Mutational analysis of a minibinder against FliH

The target is the flagellar assembly protein FliH from the Telluria group, possibly a single domain of it, with the sequence: MASILRSPPLSDQKRKLPSRRQRVQPPAEATLPAASSEASPTASPAASPVSAAAPQPDLQALIDQARESVLAQFKQEAETAREMGRQRGLQEGREAGAAESRQAFAAELARMRSIVDKLHGAVENGVAGLEEMAVAIAFESVCRILGDKAITAEGVRGIVRETVSHVAARDGVTVRLHPDDLSALRSVGALEAPADNGAPVSWVADTTLALGGCIVEGGGGELDARLDTQIERLRAALLAARGA

The starting design is a 73-residue minibinder: NDDDHELRSRIIALLVLRLLTPAFKELKANGIEISEKDLKKLYKNLKKLFKKRGVNTKYAKIIKEVIKLVVKQ

Folding the sequences together gives this model.
């Protein structure tokens, strides 16, 4: 019979558990009881005890039941050992694959850093064109996402709902947005719901705001989620990062 | 030549990633949720823009995956 010891799970949590010292015997022995190589087959102790004791009506049934129980136990232990071996193999494969992927990603990042460092050292003034191109790409990429969000009533509804969720106000919040956006929200029934925290929402049309955003005010402050303000903040952040 | 083109592509991709990271953090801080659909659009837009400007498009996926981590915070 296999020894049934604690099985350290991921064998070692972080480093995968050596440690309850799972020295199991050579696990390749699936644990058939190594019947003693000699007397077991013939030393049927049952023969002697049976002859010494008074016969009992269900003795053979008890023997059959015990045999079935032992066979079921062996079957269960074999299934458990098979499943544990399969799980260990799967886990080791996943861990090795994850380690290789992390190493490949780290190596690629290190190569990119080295290339940037060499270029920086070799051509300090020669990278301005690359920075301008990177700013243009980054700016256009974000603006396309913002524009898509501002095109539809559902997009505006989402921006408003998220913006309102970030304003801490118990007495209520005021949402200011372009009249056309307010009309679009009304047409899809979005004006009836209170804020997620139950606070009342007051809606204000404001023709000075561009489409595609809002300003949300509450007792705790104001959050500006206007598209043109986000674009300007983005431009400023990109220009500031350029010097780094 | 091809080595110079690849170097240029890696530099531009790194610069774009460095610019996008704080930009997406700022969008999230201002209440703009970035969904998986938006990340897919980011990827498609980056591929198109990289191709238009002669940048190796393989970097578009790398950038998208990093930005995905940035917005999951």
């Amino acid at each position: 019979m296999a020894s049934i010891l604690r099985s350290p799970p991921l064998s070692d949590q972080k480093r995968k558990l050596p440690s309850r010292r799972q020295r199991v015997q050579p696990p390749a022995e699936a644990t058939l009881p190594a019947a003693s190589s000699e007397a077991s087959p013939t030393a049927s102790p049952a023969a002697s005890p049976v002859s010494a004791a008074a016969p009992q009506p269900d003795l053979q049934a008890l023997i059959d039941q015990a045999r079935e129980s032992v066979l079921a136990q062996f079957k269960q232990e074999a299934e458990t050992a098979r499943e544990m071996g399969r799980q260990r193999g799967l886990q080791e494969g996943r861990e090795a694959g994850a380690a290789e992927s992390r190493q490949a990603f780290a190596a690629e990042l290190a190569r990119m850093r080295s290339i940037v460092d060499k270029l920086h050292g070799a051509v300090e003034n020669g990278v301005a064109g690359l920075e301008e191109m990177a700013v243009a790409i980054a700016f256009e990429s974000v603006c396309r996402i913002l524009g898509d969000k501002a095109i539809t009533a559902e997009g505006v509804r989402g921006i408003v709902r998220e913006t309102v969720s970030h304003v801490a106000a118990r007495d209520g919040v005021t949402v200011r947005l372009h009249p056309d956006d307010l009309s679009a929200l009304r047409s899809v029934g979005a004006l009836e719901a209170p804020a997620d925290n139950g606070a009342p929402v007051s809606w204000v049309a404001d023709t000075t705001l561009a489409l595609g955003g809002c300003i949300v005010e509450g007792g705790g402050g104001e959050l500006d989620a206007r598209l043109d303000t986000q674009i300007e903040r983005l431009r400023a952040a990109l220009l500031a990062a350029r010097g780094a | 030549n091809d080595d110079d083109h690849e170097l240029r592509s890696r530099i531009i991709a790194l610069l774009v990633l460095r610019l996008l990271t704080p930009a997406f953090k700022e969008l999230k801080a201002n209440g703009i949720e970035i969904s998986e659909k938006d990340l897919k659009k980011l990827y498609k837009n980056l591929k198109k823009l990289f191709k238009k400007r002669g940048v190796n498009t393989k970097y578009a996926k790398i950038i998208k995956e990093v930005i995905k981590l940035v917005v999951k915070q």

The site is largely helical. The binder's first helix lies along a nonpolar strip of the target that includes Leu130, Ala134, Ile137, Ala138 and Leu238. Its connecting loop reaches Leu146 and Lys149, and its second helix runs beside Glu140, Arg144, Ile145 and Asp148. Residues numbered above 73 are the target's, and lower numbers are the binder's unless otherwise stated.

All structures and outcomes are inferred from computational prediction, not measured. Each variant is built on and compared with the template, the best design up to that point.

1. The first variant has valine in place of Pro22, which makes no steady target contact, and glutamine in place of Leu49, which lies against Ile137 and Glu140. It is a far better predicted binder and becomes the template. The pose shifts, with Val22 resting on Ala237 and Ala241, while Gln49 keeps Ile137 and hydrogen-bonds to Glu140. Arg18, Leu19 and Leu27 also reach Ala244, Ala241 and Val142, respectively. Removing a proline may regularize the first helix, and an amide suits an acidic neighbor, but the two contributions cannot be separated.

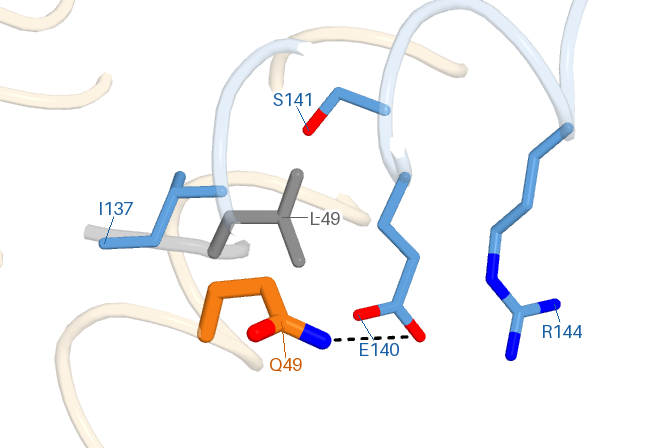
Glutamine (new side chain, orange) in place of Leu49 (old, gray), with target residues Ile137, Glu140, Ser141 and Arg144 in blue. In every panel, a dashed line is a polar contact in that particular model; the text counts only contacts that most of the models share.

2. Tyrosine is put in place of Glu26, which grazes Arg233 and Ala237, and asparagine in place of Lys41, which forms a salt bridge with Asp148. The variant is level with the template by the score and is not kept. In a shifted pose, Tyr26 meets Leu234, and Leu14 and Leu15 reach the target's Leu59 and Ile63. The salt bridge disappears, as do the contacts of Val22 with Ala237 and Asn30 with Gln230, so gains and losses may cancel.

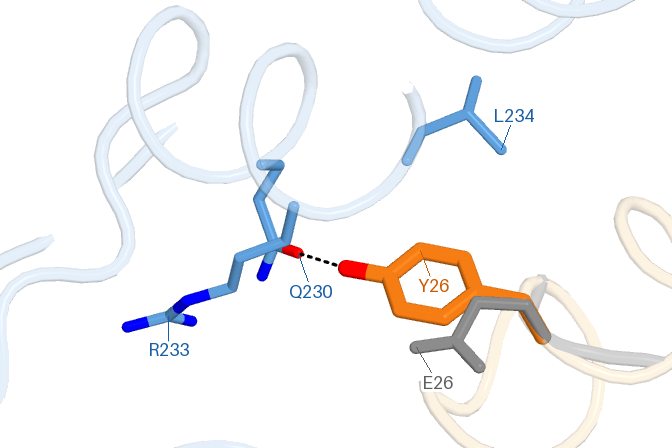
Tyrosine in place of Glu26, with the target's Gln230, Arg233 and Leu234.

3. Leucine in place of Gly31, a loop residue only just touching Glu162, is paired with arginine in place of Lys41, the partner of Asp148. Predicted binding is essentially unchanged, and the template stands. Leu31 reaches His166, and Arg41 keeps the salt bridge while adding Ile145, although Arg18 loses Ala244. These peripheral additions seem to offer little net benefit.

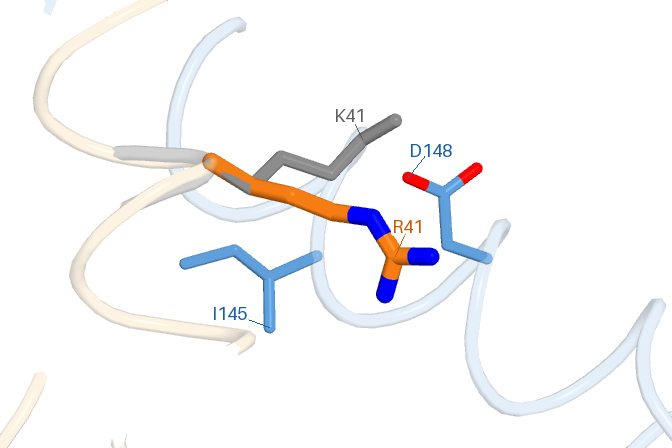
Arginine in place of Lys41, with the target's Ile145 and Asp148.

4. Phenylalanine is introduced in place of Leu27, which sits against Val142 and Leu146. This variant underperforms in silico and is discarded. The ring touches the same two residues and gains no new partner. The contacts alone do not explain the decline, though a larger, more rigid side chain may crowd this nonpolar spot.

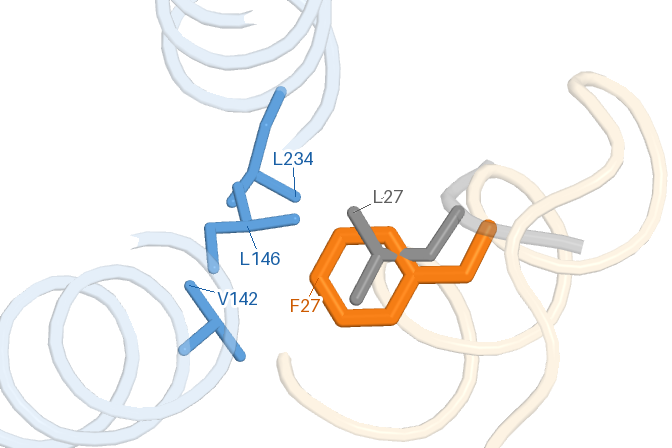
Phenylalanine in place of Leu27, with the target's Val142, Leu146 and Leu234.

5. This variant has isoleucine in place of Leu15, which covers Leu130, Glu131 and Ala134, and proline in place of Val22, which contacts Ala237 and Ala241. It is a far poorer predicted binder and is dropped. The model cannot place it reliably, so no new contacts can be described. Proline lacks the backbone hydrogen-bond donor that a helix uses and is a plausible cause, but branching at position 15 may contribute.

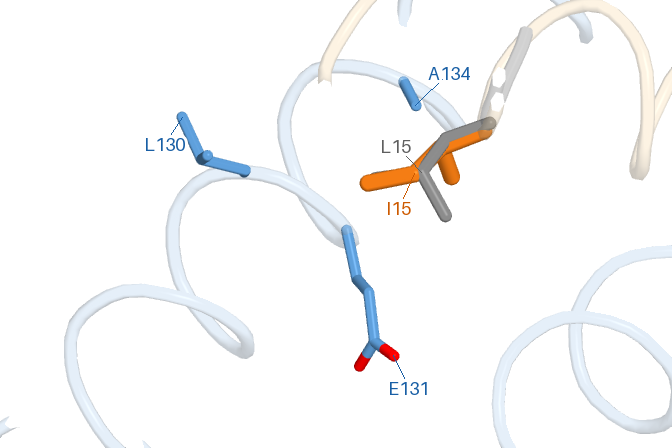
Isoleucine in place of Leu15, laid onto the template's pose, with the target's Leu130, Glu131 and Ala134.

6. Aspartate goes in place of Ala23, which lightly touches Val142, Leu234 and Leu238, and glutamate in place of Asp38, which contacts Ile145 and pairs with Lys149. The mutations are predicted to destabilize the complex severely, and neither is kept. No dependable pose emerges. Forcing a carboxylate among three nonpolar side chains seems more costly than lengthening an existing acid, although neither mutation is tested alone.

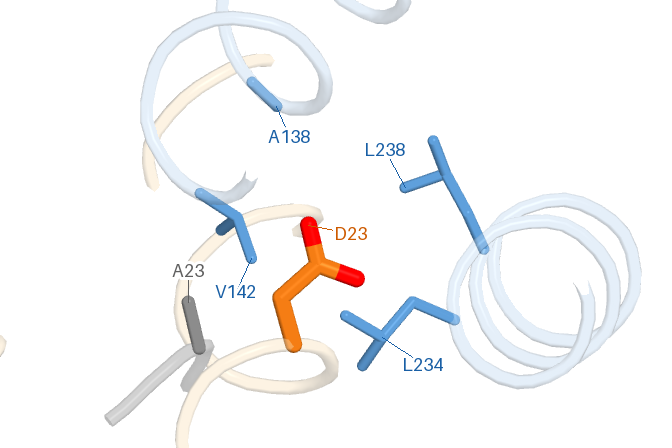
Aspartate in place of Ala23, with the target's Ala138, Val142, Leu234 and Leu238.

7. The sole mutation is aspartate in place of His5, an early residue of the first helix with no persistent target contact. The variant performs much like the template in silico and is not retained. Asp5 also stays clear of the target, which probably explains why its charge matters so little.

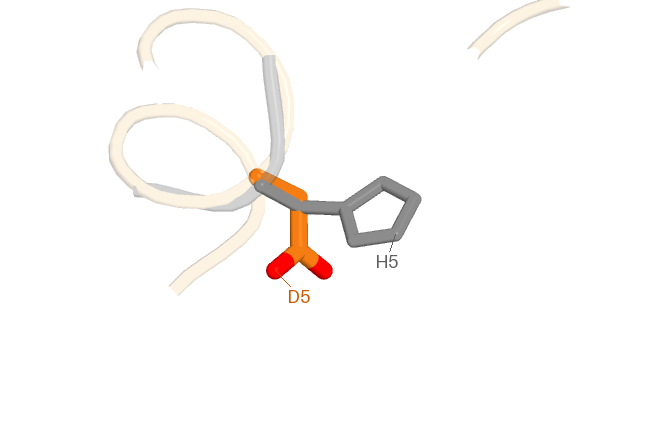
Aspartate in place of His5, with no target residue near enough to be drawn.

8. Lysine is tested in place of Leu15, whose partners are Leu130, Glu131 and Ala134. By the score it is neither superior nor inferior, so leucine stays. Lys15 gives up Leu130 and Ala134 but lies along Glu131 and forms a salt bridge with it. At this boundary between nonpolar and acidic surface, charge pairing apparently compensates for lost packing.

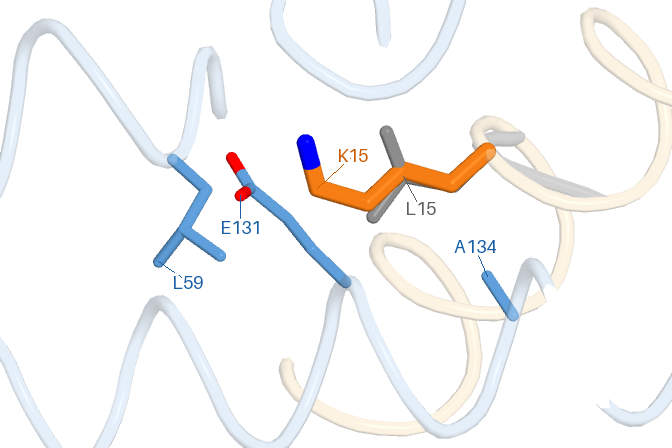
Lysine in place of Leu15, with the target's Leu59, Glu131 and Ala134.

9. Lysine in place of Asn30, which hydrogen-bonds to Gln230, accompanies isoleucine in place of Leu42, which skims Ser141 and Ile145. The result is a poorer predicted binder, and the template is unchanged. Lys30 contacts Glu162 instead of Gln230, and Ile42 settles on Ile145, while Val22 loses Ala237 and Lys41 loses its packing on Asp148. The lost hydrogen bond may matter, but so may the branched side chain in the second helix.

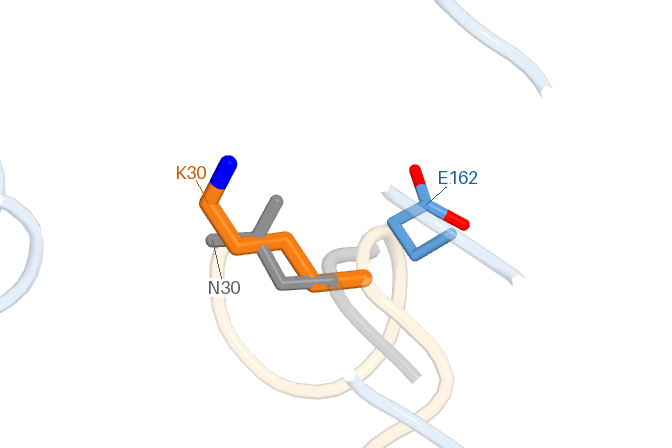
Lysine in place of Asn30, with the target's Glu162.

10. The variant carries glutamate in place of Arg8, which brushes Leu130 and Met133, and leucine in place of Ile12, which contacts Leu130. There is no appreciable change in silico, and neither is adopted. Glu8 lies on Leu130, and Leu12 spreads across Leu130, Met133, Ala134 and Ile137. However, Phe50 loses Ile137 and Arg18 loses Ala244, suggesting that packing is redistributed more than increased.

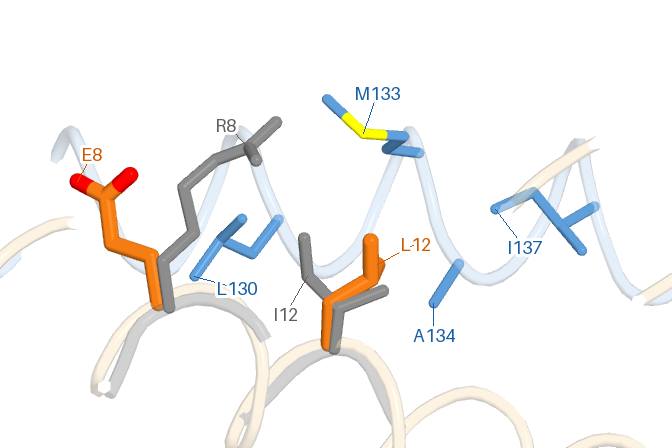
Leucine in place of Ile12 and glutamate in place of Arg8, with the target's Leu130, Met133, Ala134 and Ile137.

11. Threonine stands in place of Asn30, the hydrogen-bond partner of Gln230, and tyrosine in place of Gly31, which lies just within reach of Glu162. The complex is predicted to be about as stable as before, and the template remains. Thr30 touches Gln230 without the hydrogen bond, Tyr31 extends to His166 and Leu223, and Arg18 loses Ala244. As in variant 3, a larger loop residue finds more surface without an evident net gain.

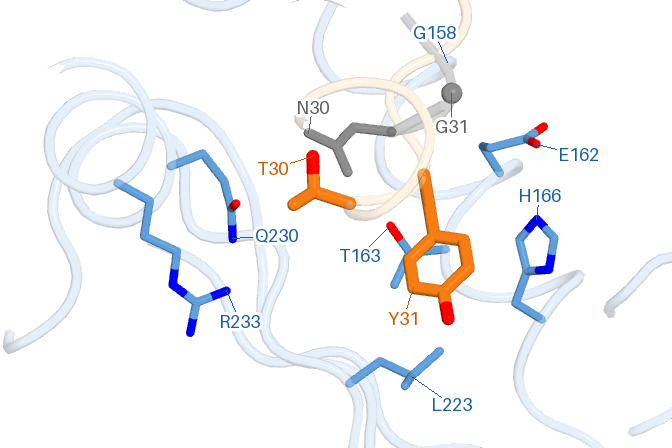
Threonine in place of Asn30 and tyrosine in place of Gly31, with target residues including Glu162, His166, Leu223 and Gln230.

12. Valine in place of Ile11, a contact of Leu130, is combined with tryptophan in place of Leu19, which sits among Ala134, Val135, Leu238 and Ala241. The variant ties with the template by the score and is set aside. Val11 keeps Leu130, and Trp19 retains all four partners while adding Glu131 and Arg242. Val22 gains Leu238, and Arg18 loses Ala244. There appears to be room for a large ring, though leucine may already cover the useful nonpolar surface.

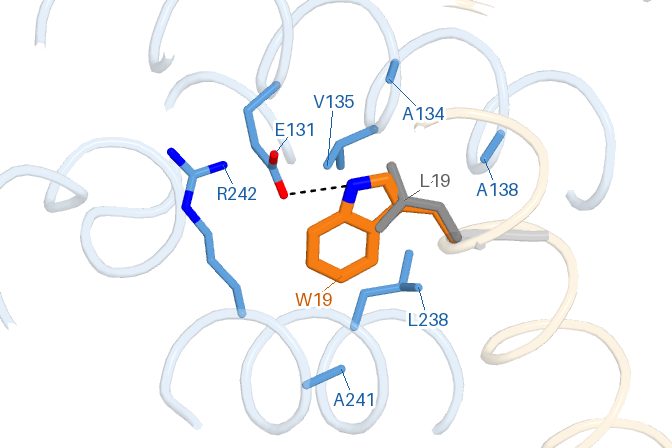
Tryptophan in place of Leu19, with target residues including Ala134, Val135, Leu238 and Ala241.

13. Isoleucine again appears in place of Leu15, over Leu130, Glu131 and Ala134, now with arginine in place of Glu26, a marginal neighbor of Arg233 and Ala237. The pair is inferior by the score and is not carried forward. Ile15 keeps the same partners and Arg26 rests on Ala237, so the contacts offer no clear explanation. Isoleucine's lower helix propensity or a positive charge near Arg233 could be responsible.

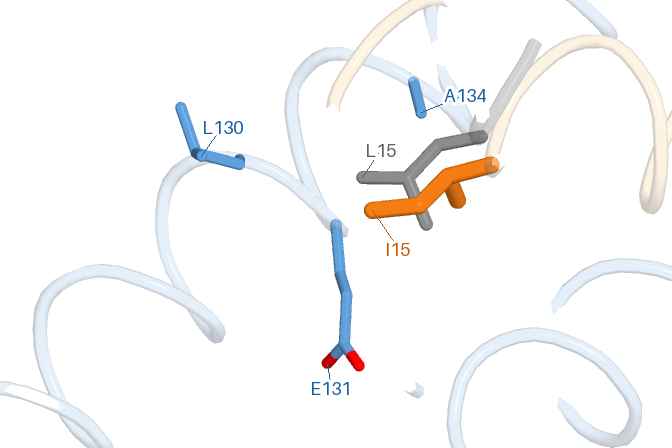
Isoleucine in place of Leu15, with the target's Leu130, Glu131 and Ala134.

14. The loop receives lysine in place of Glu33, whose backbone hydrogen-bonds to Lys149. The charge reversal has no clear effect on predicted binding and is not kept. Lys33 makes the same bond, as expected of an interaction that belongs to the main chain.

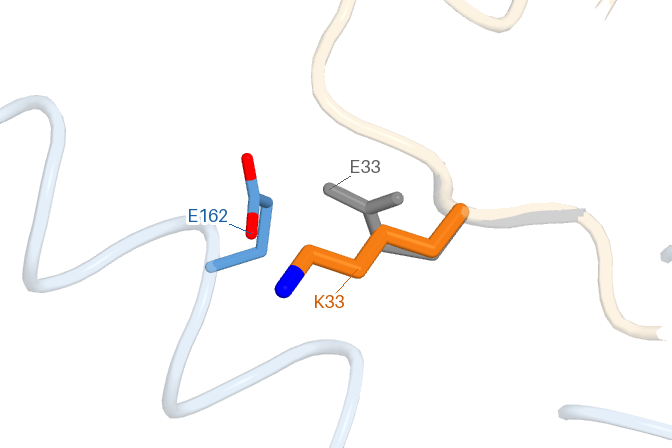
Lysine in place of Glu33, with the target's Glu162.

15. This variant places valine in place of Leu19, which contacts Ala134, Val135, Leu238 and Ala241, and methionine in place of Phe50, which contacts Ile137. The mutations are predicted to destabilize the complex, so the template holds. Met50 keeps Ile137, but Val19 reaches only Ala138 and Leu238. Arg18 loses Ala244 and Leu27 loses Val142, while Arg8 gains packing on Leu130 and Met133, and Gln49 on Glu140. Valine may be too short for a space that accepts leucine and tryptophan, although a role for methionine is not excluded.

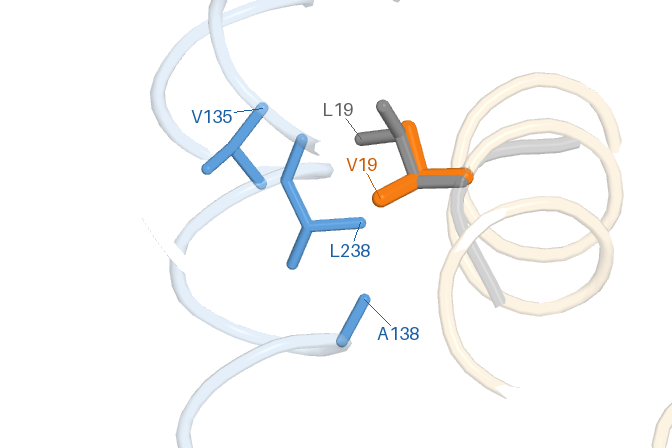
Valine in place of Leu19, with the target's Val135, Ala138 and Leu238.

16. Tryptophan is introduced in place of Lys41, the salt-bridge partner of Asp148. The variant outperforms the template in silico and replaces it. Trp41 leaves Asp148 and lies against Ser141, Arg144 and Ile145. Ala23 gains Val142 and Ile32 gains Ile159, while Asn30, Asp38 and Asn45 lose packing on Gln230, Ile145 and Arg144, respectively. A broad ring covering the target helix probably offers more than an exposed ion pair, consistent with the little change seen in the asparagine and arginine variants.

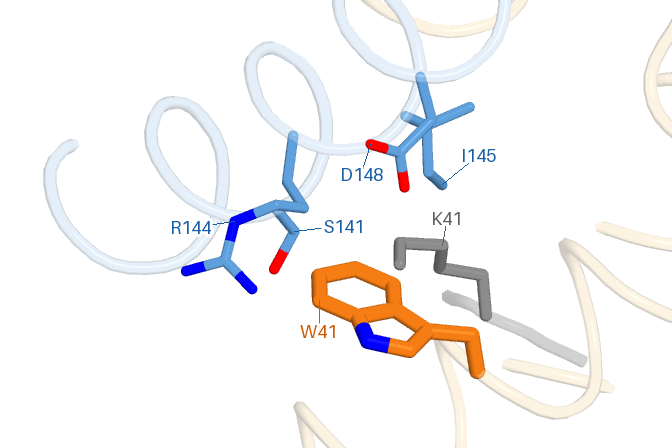
Tryptophan in place of Lys41, with the target's Ser141, Arg144, Ile145 and Asp148.

17. Alanine in place of Leu14, which has no steady partner on the target, is paired with valine in place of Leu27, which contacts Val142 and Leu146. This is a better predicted binder and becomes the template. Ala14 remains out of contact, Val27 only grazes Val142, and Asp38 regains Ile145 as the pose shifts. Less bulk at position 27 may let the binder seat more comfortably, in keeping with the phenylalanine result, but helix-favoring alanine could also contribute.

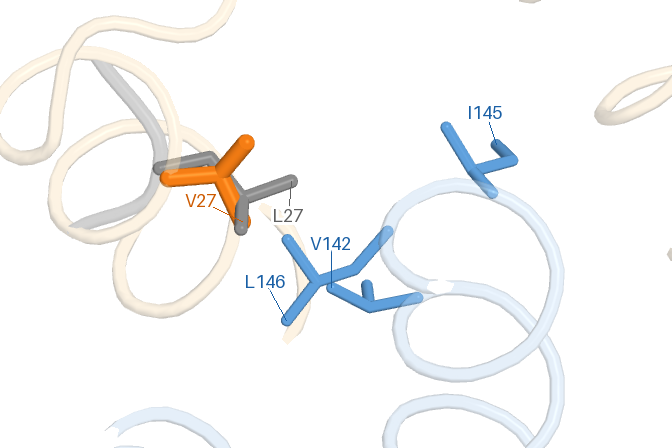
Valine in place of Leu27, with the target's Val142, Ile145 and Leu146.

18. Glutamate goes in place of Asp4, which makes no lasting target contact, and valine in place of Ile12, which touches Leu130 and Met133. In silico the variant roughly matches the template, and it is not adopted. The pose shifts, but Glu4 stays off the target and Val12 keeps both partners. Position 12 seems to accept several aliphatic shapes.

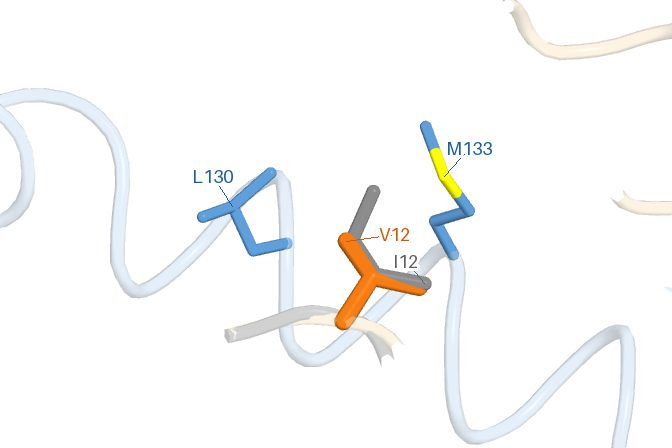
Valine in place of Ile12, with the target's Leu130 and Met133.

The best design overall is variant 17, which carries Ala14, Val22, Val27, Trp41 and Gln49. It is a far better predicted binder than the starting design, and its interface is modelled with confidence. Its sequence is: NDDDHELRSRIIAALVLRLLTVAFKEVKANGIEISEKDLKWLYKNLKKQFKKRGVNTKYAKIIKEVIKLVVKQ

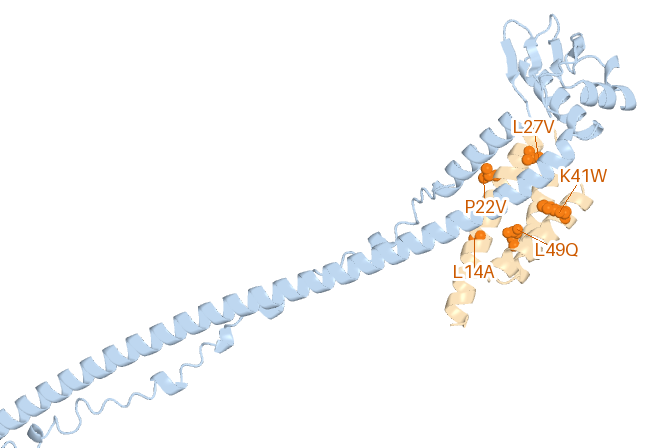
The final complex, with the target in pale blue, the binder in pale orange and the side chains that differ from the start as orange spheres.

The predictions favor a proline-free first helix with a largely nonpolar face. Aliphatic residues at binder positions 11, 12, 15 and 16 cover the target from Leu130 to Ile137, and lysine is tolerated at 15, where it can pair with Glu131. Position 19, between the target's Val135 and Leu238, appears to need at least the reach of leucine. Compact nonpolar residues suit positions 22, 23 and 27, beside Ala241 and Val142, while Phe24 covers Val142 and Ile145.

In the loop, Ile32 contacts Leu146 and Ile159, and the backbone of residue 33 joins the side chain of Asp38 in holding Lys149. On the second helix, the predictions favor tryptophan at 41 over Ser141, Arg144 and Ile145, the one gain traced to a single mutation. Gln49, Phe50 and Arg53 gather around Ile137, although the glutamine's early hydrogen bond to Glu140 is absent from the final model.

The predictions disfavor phenylalanine at 27. On the weaker evidence of paired mutations, they also argue against proline at 22, aspartate at 23, valine at 19, isoleucine at 15 and lysine at 30. Extra bulk at 31 and charge changes at 5, 8 and 33 bring no evident predicted benefit.